User: Which surface of the target does this antibody Fv cover? The target is a putative transcriptional regulator from Actinomycetes.

Target: MEDGVTLPQFRMLVVLSTQGATNLVALAELLQVAPSTAMRMVDRLIAAGLADRQINPDNRRETLLQLTADGRRMVEDVTARRRAEIAAIVERLAPTQRAALVDALTAFNEAGGEPPVPAASDSELHPLGWTTV

Starting Fv: VH: QVQLVQSGAEVKKPGASVKVSCKASGYTFTSSIIVWVRQAPGQGLEWMGDLHIKENYTFYSENFKGRVTMTRDTSTSTVYMELSSLRSEDTAVYYCARDNVREDAVDHWGQGTLVTVSS VL: DIQMTQSPSSLSASVGDRVTITCQASQDIEGLLSWYQQKPGKAPKLLIYYASRLEDGVPSRFSGSGSGQDYTLTISSLQPEDFATYYCLQLWSYPDTFGQGTKLEIK

Reply: It covers a mostly helical surface, including the stretches from Thr6 to Arg11 and from Ser36 to Ala48. All structures and binding outcomes here come from prediction rather than measurement. Antibody residues carry a VH or VL label, and all others belong to the target. Numbering runs sequentially along each chain.

User: What does VL Leu91→Phe + VL Tyr94→His do?

Reply: Both original residues lie against Arg40. VL Leu91 hydrogen-bonds to it through the backbone, while VL Tyr94 also touches Met39 and hydrogen-bonds to Asp43. Predicted affinity decreases sharply from the starting design, our reference. No reliable binding mode emerges, so crowding or loss of the Asp43 bond is only a possible explanation.

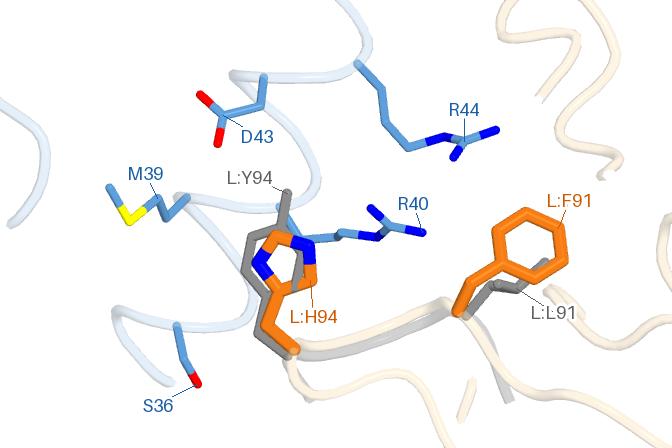
VL Leu91→Phe and VL Tyr94→His near Arg40 and Asp43, with old side chains gray, new ones orange and target residues blue. In every panel, a dashed line is a polar contact in that particular model; the text follows the consensus of the predictions, so the two can differ.

User: And VH Glu55→Ile + VL Tyr94→Phe?

Reply: VH Glu55 touches Ile46 and forms a salt bridge with Arg53, though it sits near the like-charged Asp43, the hydrogen-bond partner of VL Tyr94. This mutant ranks lower. Phenylalanine keeps the packing on Met39 and Arg40 but lacks the hydroxyl for Asp43, and isoleucine only grazes Ile46 and Arg53. Either lost polar interaction could be responsible.

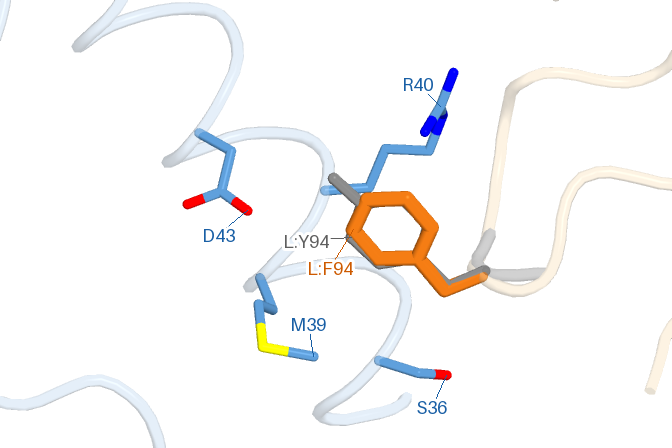
VL Tyr94→Phe beside Met39, Arg40 and Asp43.

User: What about VH Val101→Arg + VL Arg53→Lys?

Reply: VH Val101 nestles against Arg44, Ala47 and Ala48, its backbone bonded to Gln9. VL Arg53 just brushes Met1. Predicted affinity is far lower, and the Fv cannot be placed with confidence. A long cation may fit poorly beside Arg44, but the two mutations are not separated.

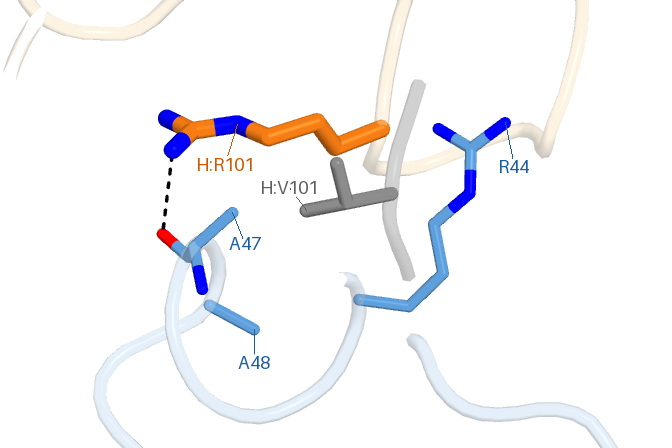
VH Val101→Arg with Arg44, Ala47 and Ala48.

User: How does VL Ser52→Asp + VL Leu91→Ile fare?

Reply: VL Ser52 has no persistent target contact, while VL Leu91 rests on Arg40. The pair is predicted to be harmless, without a gain, so the reference stays. Aspartate finds no steady partner, and isoleucine only skims Arg40 and Arg44. The leucine's packing therefore seems dispensable.

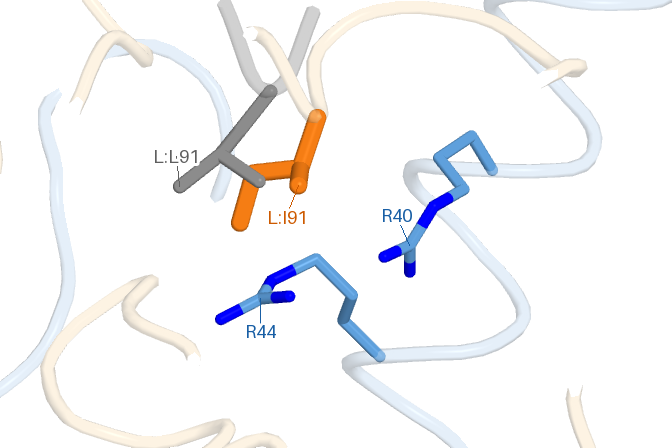
VL Leu91→Ile near Arg40 and Arg44.

User: What about VH Arg102→Trp + VL Leu91→Ile + VL Tyr94→Phe?

Reply: VH Arg102 contacts Gly4, Ala48 and Leu50. Both VL residues touch Arg40, and the tyrosine bonds to Asp43. Predicted affinity decreases. Tryptophan reaches Ala48, Leu50 and Met74, and the isoleucine backbone bonds to Arg44. The tyrosine's bond to Asp43 is again missing, a plausible cost, though not an isolated one.

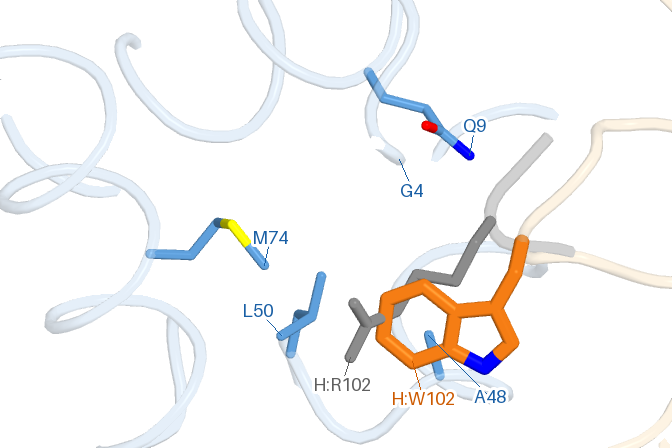
VH Arg102→Trp among Gly4, Ala48, Leu50 and Met74.

User: And VH Glu103→Leu alone?

Reply: The glutamate makes only glancing contact with Thr6. Predicted affinity is essentially unchanged, and the mutation is not kept. Leucine hardly reaches Met1, suggesting a peripheral position.

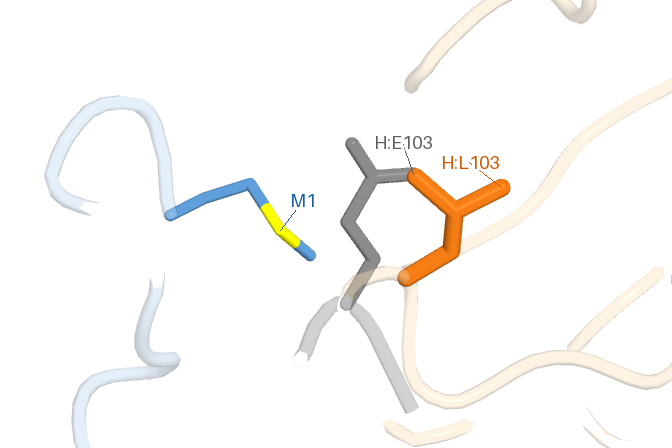
VH Glu103→Leu near Met1.

User: What happens with VH His52→Asn + VL Arg53→Met + VL Ser93→Tyr?

Reply: VH His52 leans on Asp43, VL Arg53 brushes Met1, and VL Ser93 hydrogen-bonds to Ser36 and Thr37. The combination is predicted to be very harmful. There is no dependable structure to inspect, but tyrosine may be too large for the serine's polar niche.

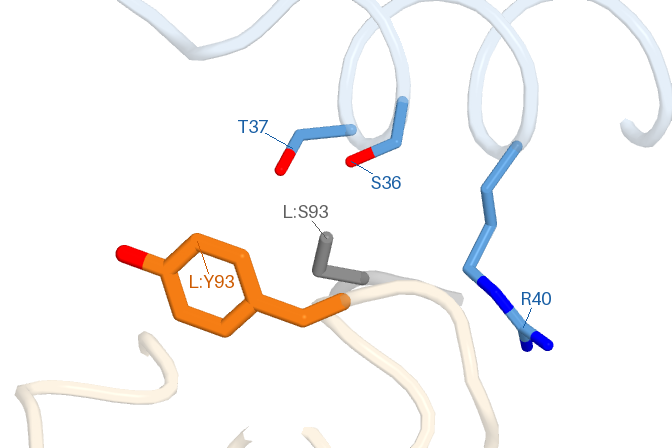
VL Ser93→Tyr with Ser36, Thr37 and Arg40.

User: How about VL Tyr50→Phe + VL Leu91→Ser?

Reply: VL Tyr50 covers Thr6 and Pro8 and bonds to the Leu7 backbone, while VL Leu91 contacts Arg40. The mutant ranks about level with the reference, which stays. Phenylalanine retains only the Thr6 contact, and serine hydrogen-bonds to Arg44. That gain may offset the losses, which include the salt bridge from VH Asp99 to Arg44.

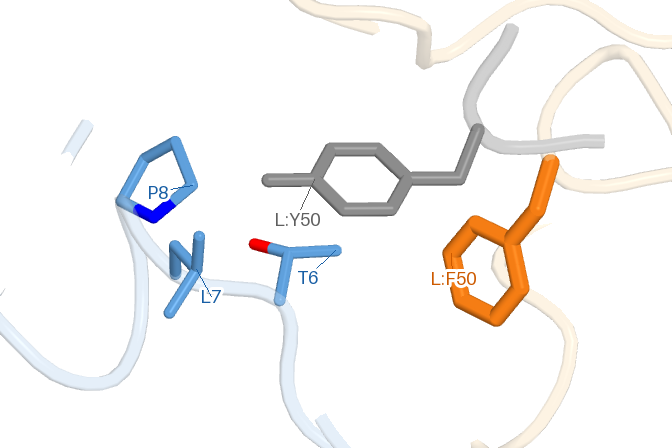
VL Tyr50→Phe beside Thr6, Leu7 and Pro8.

User: What about VH Ser32→His + VH Arg102→Phe + VL Leu91→Asp?

Reply: VH Ser32 has no stable contact, VH Arg102 touches Gly4, Ala48 and Leu50, and VL Leu91 sits on Arg40. Predicted affinity increases, making this the new reference. Aspartate forms a salt bridge and a backbone hydrogen bond with Arg44, phenylalanine rests on Ala48, and histidine grazes Ala47. Adding an acid and removing a cation may suit this arginine-rich surface, although no single mutation can take the credit.

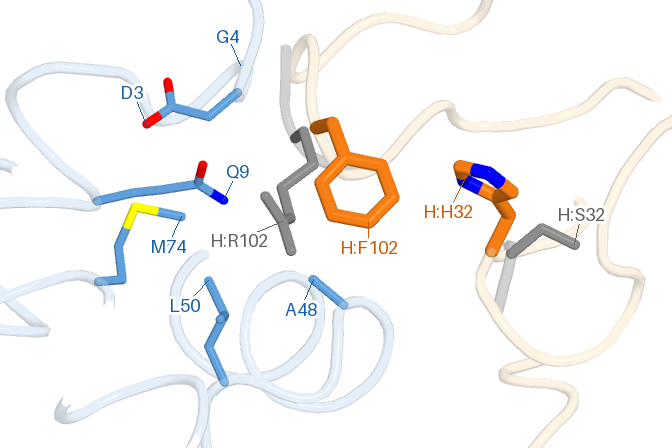
VH Arg102→Phe and VH Ser32→His with Gly4, Gln9, Ala48 and Leu50.

User: And VH Ser31→Lys + VL Tyr94→Leu?

Reply: VH Ser31 lightly touches Ala47 and Ala48. VL Tyr94 lies across Met39, Arg40 and Asp43, hydrogen-bonding to the aspartate. This mutant ranks far lower. Lysine stays as marginal as the serine, while leucine keeps Met39 and Arg40 but loses Asp43. That loss is the likelier cause, though the added positive charge could contribute.

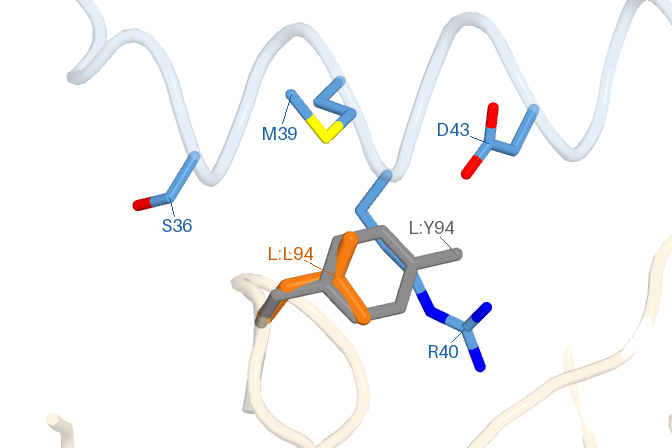
VL Tyr94→Leu near Met39, Arg40 and Asp43.

User: What does VL Asp91→Ser do?

Reply: The aspartate packs against Arg44 and pairs with its charge. Predicted affinity holds about steady, and the reference keeps aspartate. Serine bonds to Arg44 through both backbone and side chain, so a neutral hydrogen bond can apparently stand in for the salt bridge.

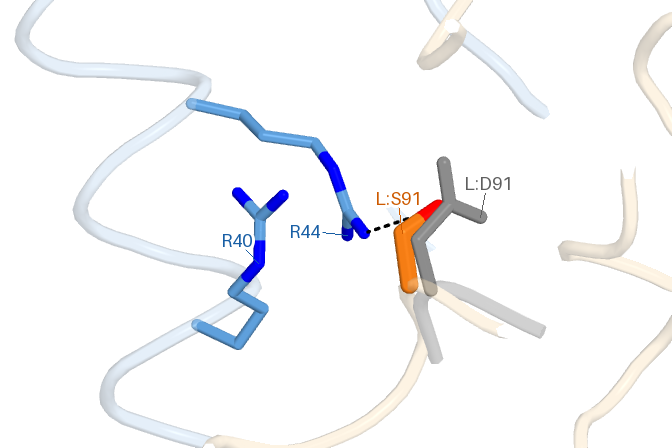
VL Asp91→Ser beside Arg40 and Arg44.

User: How does VH Ala105→Val fare?

Reply: The alanine is only just in contact with Arg44. The mutation is predicted to be helpful and joins the reference. Valine touches Arg44 no more than alanine does, and VL Tyr50 loses its bond to Leu7, so the contacts do not explain the gain.

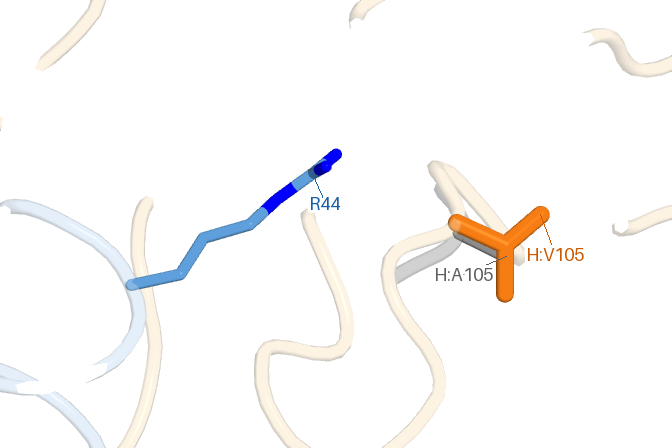
VH Ala105→Val near Arg44.

User: What about VH Asp50→Asn + VH Glu103→Met?

Reply: VH Asp50 forms a salt bridge with Arg40 but lies close to Asp43, and VH Glu103 skims Met1 and Thr6. Predicted affinity is higher, and both mutations carry forward. Asparagine only brushes Arg40, as methionine does Thr6. Meanwhile VH His52 gains a hydrogen bond to the Asp43 backbone and VH Tyr57 to its side chain, although VH Glu55 loses its bridge to Arg53. Relief of repulsion near Asp43 may outweigh the lost salt bridges, but neither mutation is tested alone.

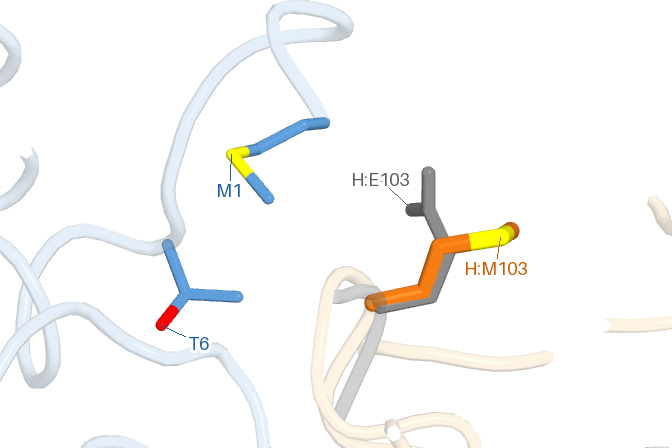
VH Glu103→Met with Met1 and Thr6.

User: And VH Phe102→Arg + VL Asp91→Leu + VL Tyr94→Lys?

Reply: VH Phe102 touches Ala48 and VL Asp91 pairs with Arg44. VL Tyr94 spans Met39, Arg40 and Asp43, with its backbone bonded to that of Ser36. Predicted affinity decreases steeply. The restored arginine contacts Ala48, and the restored leucine returns to Arg40. Lysine forms a salt bridge with Asp43 but gives up Met39 and Ser36. Losing the ring and adding positive charge near the target's arginines could both hurt.

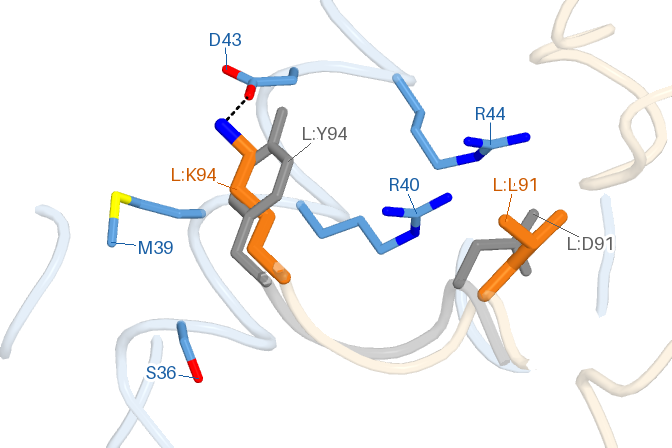
VL Tyr94→Lys and VL Asp91→Leu among Met39, Arg40, Asp43 and Arg44.

User: Which design is best overall?

Reply: It carries VH Ser32→His + VH Asp50→Asn + VH Arg102→Phe + VH Glu103→Met + VH Ala105→Val + VL Leu91→Asp. Its predicted affinity is far higher than the starting design's, and its interface is modelled with confidence.

Final Fv: VH: QVQLVQSGAEVKKPGASVKVSCKASGYTFTSHIIVWVRQAPGQGLEWMGNLHIKENYTFYSENFKGRVTMTRDTSTSTVYMELSSLRSEDTAVYYCARDNVFMDVVDHWGQGTLVTVSS VL: DIQMTQSPSSLSASVGDRVTITCQASQDIEGLLSWYQQKPGKAPKLLIYYASRLEDGVPSRFSGSGSGQDYTLTISSLQPEDFATYYCLQDWSYPDTFGQGTKLEIK

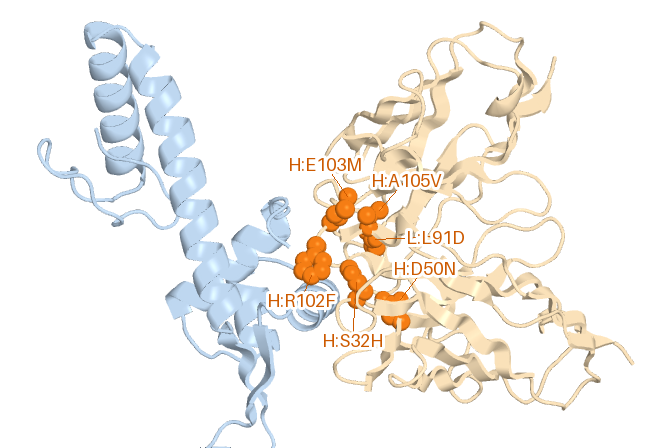
The final complex, with the target pale blue, the binder pale orange and side chains that differ from the start as orange spheres.

User: So what does this target want from a binder?

Reply: The predictions favor acidic partners for its central arginines: VH Asp99 for both, VL Asp96 for Arg40 and VH Asp104 for Arg44. At VL 91, either aspartate or serine can engage Arg44. Around Asp43, they favor neutral polar side chains, namely VH Asn50, VH His52, VH Tyr57 and VL Tyr94. Every mutant replacing VL Tyr94 ranks lower, though each carries other mutations too.

Nonpolar packing surrounds this core, with VH Val101 and VH Phe102 on Ala48, VH Phe59 on Met39, and VL Trp92 across Pro8, Val33 and Met41. With the caution that these lessons come from combined mutations, the predictions favor keeping VL 93 small and polar, keeping VH 101 compact and uncharged, and avoiding both acids crowded against Asp43 and extra cations near Arg40 and Arg44.